Picture a short helix with a leucine between two glutamates, running into a loop that offers another glutamate, a proline and exposed backbone, with a valine from a second loop close by. This is the surface our binder covers on its target, an iron-sulfur cluster biosynthesis family protein from Vagococcus.

Here is the target: MRLTITEAVLEKLGEKITPDAALYLDFIDGDSPGYQGAISCTLAVAFRFLIVTEDKEQPAFDLYQTKLTSNVGEIGVKASSLRYLEDEMRLDFNPSTYRYQLKGDSGILADQVAIECM

And here is the starting minibinder, 65 residues long: QRLSPRERERALLLFFILARLYLKKNGRMDAAFYRRIRSYLEKWGFSEREYERFIRRFREALRAQ

Predicted complex (target, then binder):
Amino acid sequence: MRLTITEAVLEKLGEKITPDAALYLDFIDGDSPGYQGAISCTLAVAFRFLIVTEDKEQPAFDLYQTKLTSNVGEIGVKASSLRYLEDEMRLDFNPSTYRYQLKGDSGILADQVAIECM
Amino acid sequence: QRLSPRERERALLLFFILARLYLKKNGRMDAAFYRRIRSYLEKWGFSEREYERFIRRFREALRAQ
């Protein structure tokens, strides 16, 4: 399972992705850091791309043991999130809406992805 | 800052991506380009020899296009 970060996204985020960062694609639910008890169907944004440089050892990240391959290294996901993902995905930027999008072979998987540095 | 062996491998991939993006924005490999890339590698603990090897590989990759 692969996530490609497009050139458009890298132009916006490249320097934020540091060599020591832990990277996650997070389908946001009650198990996600900062969203304890949250229900994903009530959130305005269902996905976030996490760039973590501080507190990387916090217990909430223990759930993100499944790894995607990518052009920027390994990206952690929760096993429970796999049902929403596809084998070949892209994190892309839509300049018309000024939004990040998660795309797969079937089309747009999420029309808005939050970028979060922590 | 010290990187683990796995982090060092990822760092070189990221440096290659960033160098390519910066070259595209800057338009040429001038002194400012080399200084920026060198400074970034030094920040993450890469030696002058590793920088020189990186630049050589980067130039070779550009020629292959």

Every structure and binding outcome I describe is computed, and none is measured.

The binder's first helix lies across this surface. Its R10 hydrogen-bonds to target backbone, its L14 rests against target I17 and V72, and its L21 against target E7 and L10. From the second helix, R36 pairs with target E15, and W44 covers target T18, P19 and D20. All swaps are in the binder, and each candidate is built on the best design so far, the current lead.

We begin with K43R. Versus the current lead, this variant is predicted to be about as good a binder. Neither lysine nor arginine at this spot on the second helix keeps hold of the target, and the charge is unchanged. We stay with the starting design.

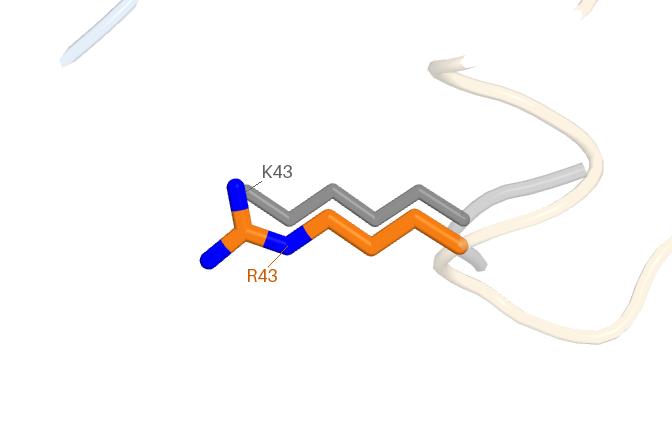
K43R has no target residue near enough to draw; in these close-ups the old side chain is gray, the new one orange and target residues blue. Dashes in these pictures mark polar contacts in a single prediction; a bond that most other predictions lack is treated as absent in the text.

Next is A11G, and the modeled complex suggests that it tightens binding. The alanine, in the first helix, leans on target P19, which glycine hardly reaches. Meanwhile binder R10 gains contact with target L23 and a hydrogen bond to the backbone of target V72, and binder L14 reaches target T18. Removing a methyl group may let the helix settle closer. We carry G11 forward.

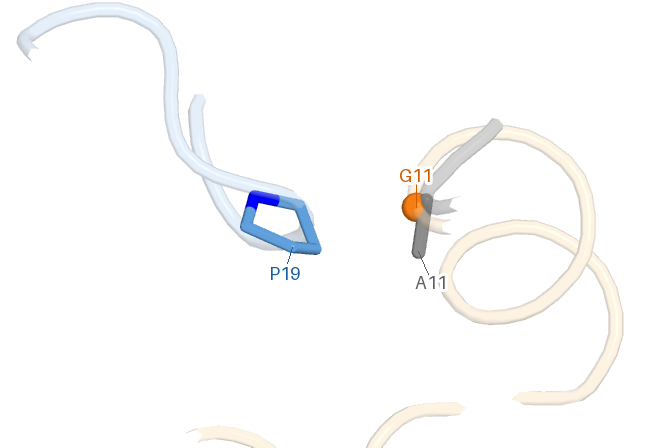
A11G is shown beside target P19.

After F16M, the computed affinity is about the same. Although this position is on the first helix, neither side chain makes lasting contact with the target, so we keep F16.

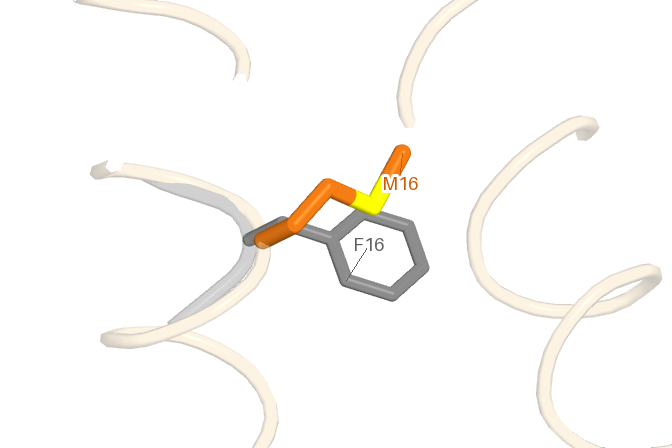
F16M is shown with no target residue close enough to draw.

Now take L18Y, whose predicted binding strength is far higher than the current lead's. Leucine lies against target G14 and E15. Tyrosine keeps the E15 contact and hydrogen-bonds to the backbone of target I17, while binder Y40 also comes against target E15. The likely advantage is a ring that still packs, tipped with a hydroxyl that can satisfy exposed backbone. This becomes the lead.

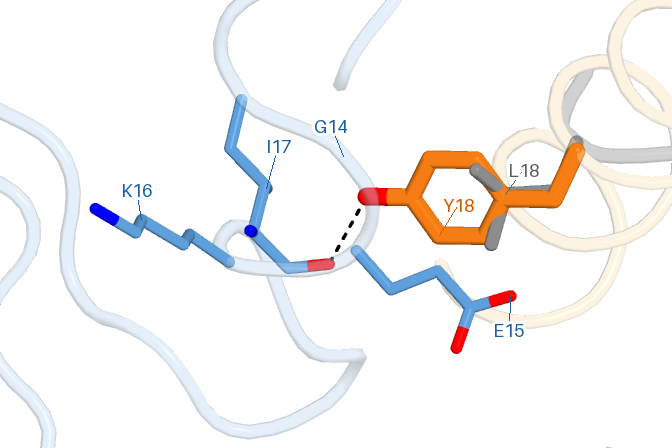
L18Y is shown with target G14, E15, K16 and I17.

Swapping in L13R+N26M+Y40L is expected to give a stronger binder. Position 13 gives up a glancing touch on target N71, and position 26 has no stable contact before or after. Position 40 loses its hydrogen bond to target E15 and now only grazes it. These contacts don't explain the gain, and we can't credit any single swap. All three go forward.

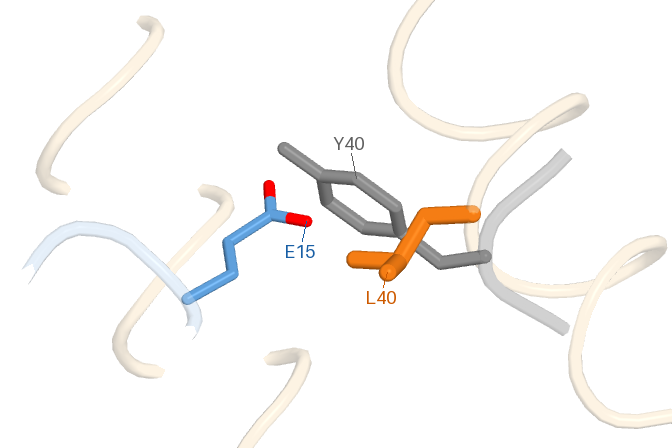
Y40L is shown beside target E15.

Versus the current lead, Y18A+L21F+R36K is predicted to be a far weaker binder. It cannot be placed reliably on the target, so we have only the old contacts to reason from. Alanine cannot make the hydrogen bond from binder Y18 to target I17, phenylalanine may crowd the target helix, and lysine may reach target E15 less well than arginine. Any of these could contribute, and we keep none.

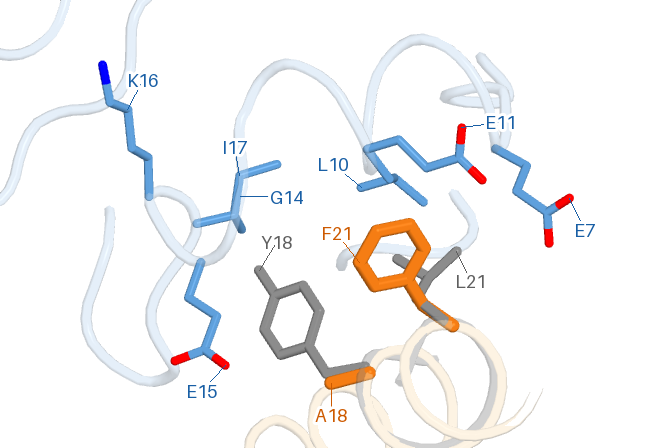
L21F and Y18A are laid onto the earlier design's pose, near target E7, L10, E11 and G14 through I17.

For E7R, the modeled complex suggests looser binding. Binder E7 sits against target P19 and D20 and forms a salt bridge with target K56. Arginine pairs with D20 instead and leaves P19. A positive charge near K56 may be unwelcome, even with a new salt bridge on offer. The lead stands.

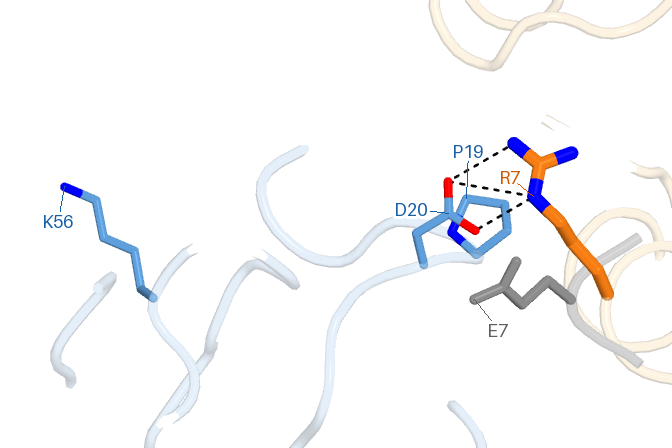
E7R is shown with target P19, D20 and K56.

After Y22Q+K24R+R36Q, the predicted affinity is much lower. Arginine at 24 preserves the salt bridges to target E7 and E11. But target E15 loses both the hydrogen bond from binder Y22 and the salt bridge from binder R36, and neither glutamine steps in. Stranding that carboxylate is a plausible cause, though the swaps aren't separated. We set this candidate aside.

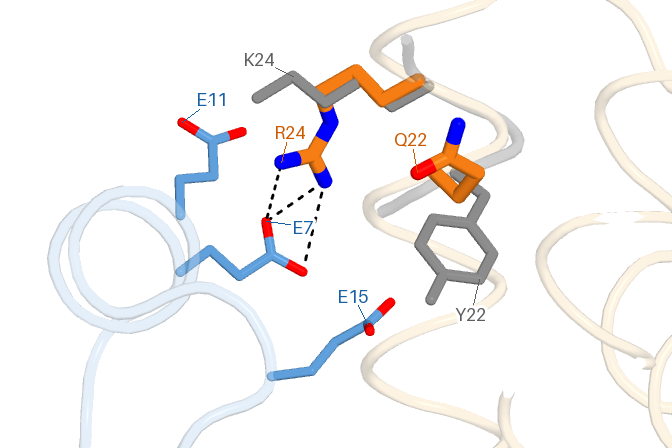
K24R and Y22Q are shown with target E7, E11 and E15.

Modeled binding strength for L21V+Y22F+R36Y is lower than for the current lead. The shorter valine touches target E11 but no longer target E7 or L10. Phenylalanine lacks the hydroxyl that bonds to target E15, while tyrosine at 36 trades the salt bridge with E15 for a hydrogen bond and packing. This candidate alone can't apportion the loss, and the lead is unchanged.

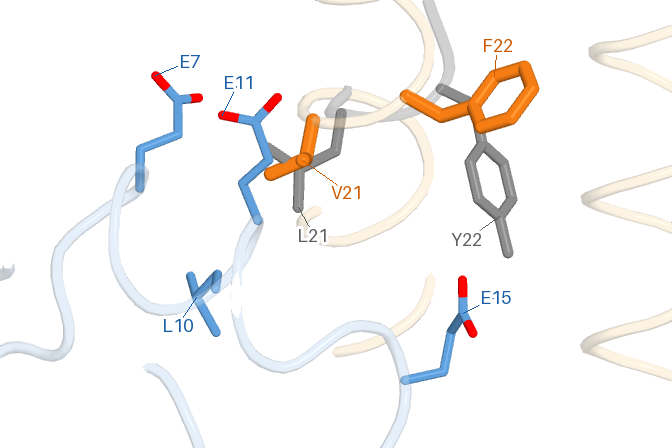
L21V and Y22F are shown with target E7, L10, E11 and E15.

Swapping in E7D+L14Y+R36K is expected to leave a far weaker binder. No trustworthy arrangement of the complex emerges. In the lead, binder L14 nestles against target I17 and V72, where tyrosine may be too bulky. The other swaps keep their charges but shorten the reach toward target K56 and E15, so the cause stays open. None is kept.

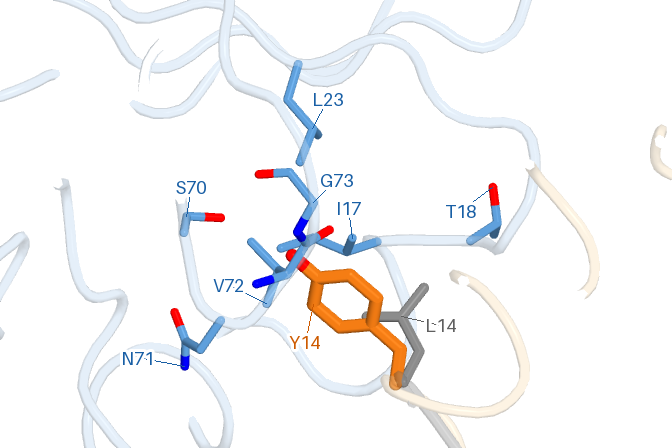
L14Y is laid onto the earlier design's pose, among target I17, T18, L23 and S70 through G73.

What about R36Y alone? It is predicted to bind about as well as the current lead. Hydrogen bonding and packing against target E15 apparently stand in for the salt bridge. That points to L21V, Y22F or both as the likely trouble in the earlier combination. We retain R36.

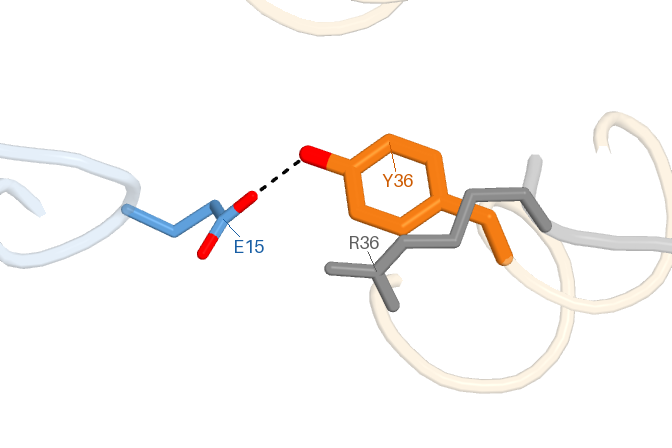
R36Y is shown beside target E15.

The modeled complex suggests that L12E leaves binding essentially unchanged. Neither residue at this first-helix position engages the target steadily, and we keep leucine. Notice that the salt bridge from binder E7 to target K56 disappears here, as it does with R36Y, at no evident cost. So do the contacts of binder F15 with target P19 and binder W44 with target D20.

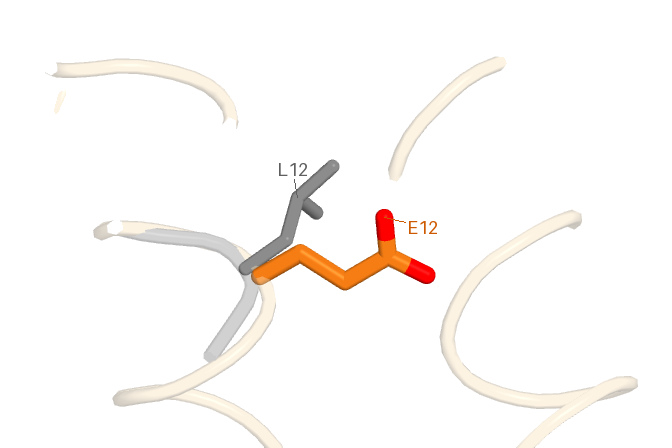
L12E is shown with no target residue close enough to draw.

After R10L, the computed affinity is far lower. Arginine hydrogen-bonds to the backbone of target P19, A21 and V72, tying two loops to the binder. A leucine side chain cannot donate hydrogen bonds, which may be why this candidate finds no convincing place on the target. R10 stays.

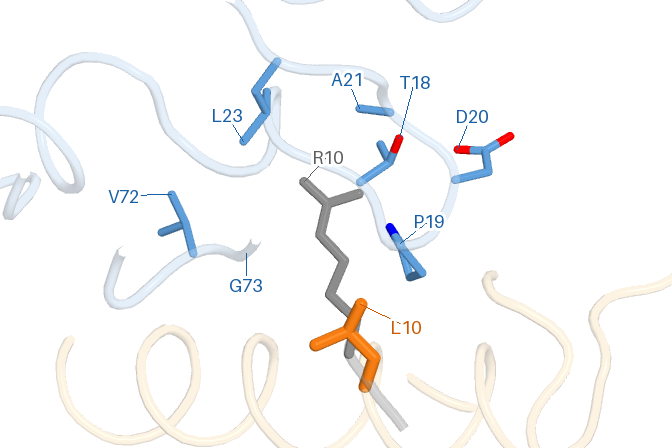
R10L is laid onto the earlier design's pose, near target T18 through A21, L23, V72 and G73.

Predicted binding strength for E7H is lower than for the current lead. Histidine still lies against target P19 and D20, but makes no salt bridge to target K56. Since other candidates lose that bridge harmlessly, the contacts don't fully explain this. Taken with E7R, it suggests a broader preference for negative charge here, and we keep the glutamate.

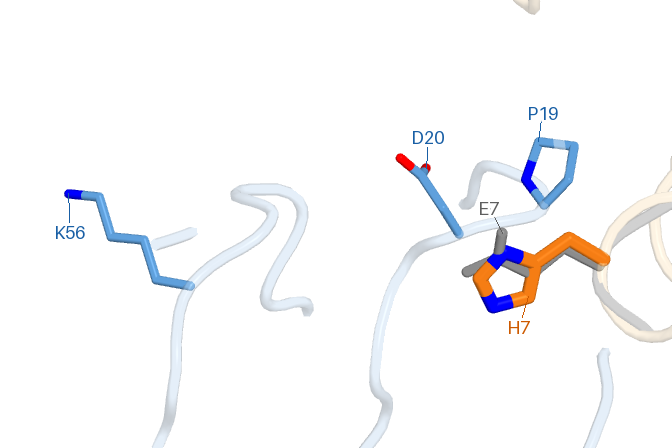
E7H is shown with target P19, D20 and K56.

Swapping in L14V is expected to leave a much weaker binder, and its position on the target becomes uncertain. Valine is hydrophobic too, but it is shorter and less comfortable in a helix, so it may fail to fill the space against target I17 and V72. We keep L14.

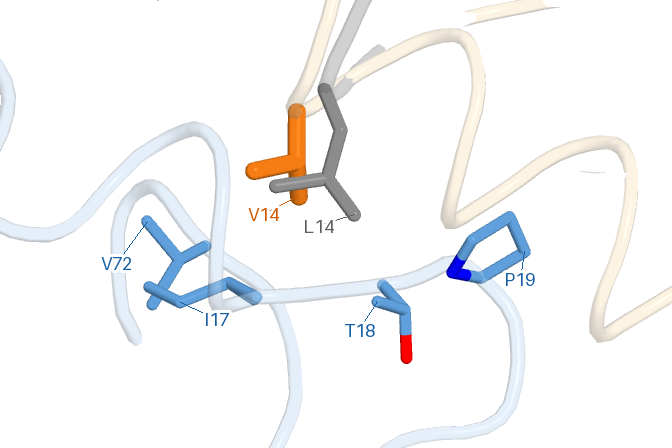
L14V is shown with target I17, T18, P19 and V72.

Versus the current lead, L21D is predicted to be by far the weaker binder. Leucine covers target E7, L10 and E11, whereas the aspartate variant has no dependable placement. Aspartate presumably gives up the hydrophobic packing while putting a negative charge between two glutamates. We keep L21.

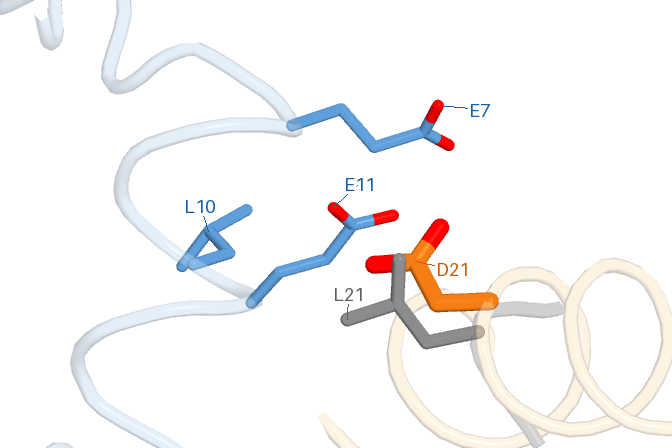
L21D is laid onto the earlier design's pose, beside target E7, L10 and E11.

The best design overall, then, carries A11G+L13R+L18Y+N26M+Y40L. Its interface is modeled with confidence, and it is predicted to bind far better than the starting design.

Here is its sequence: QRLSPRERERGLRLFFIYARLYLKKMGRMDAAFYRRIRSLLEKWGFSEREYERFIRRFREALRAQ

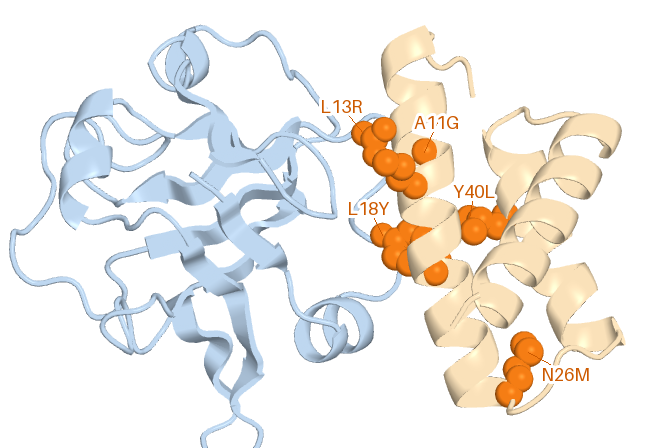
The whole final complex is shown with the target pale blue, the binder pale orange and the side chains that differ from the start as orange spheres.

So what does this target want? The predictions favor side chains that hydrogen-bond to its loop backbone: arginine at binder position 10 for target P19, A21 and V72, and tyrosine at 18 for target I17. They favor glycine at 11, next to target P19, and leucines at 14 and 21, the first against target I17 and V72, the second across the target helix.

Around that core, the favored design answers the target's charges. Binder Y22 and R36 attend to target E15, with tyrosine serving about equally at 36, and glutamate is preferred at binder position 7, near target K56. Binder K24 pairs with target E7 and E11, binder R6 with target E74, and binder W44 covers the proline loop, though none of those three is tested alone.

The predictions advise against leucine at binder position 10, valine at 14, aspartate at 21, and arginine or histidine at 7. Less certainly, because the evidence comes from combined swaps, they discourage bulky rings at 14 or 21 and taking polar partners at 22 and 36 away from target E15.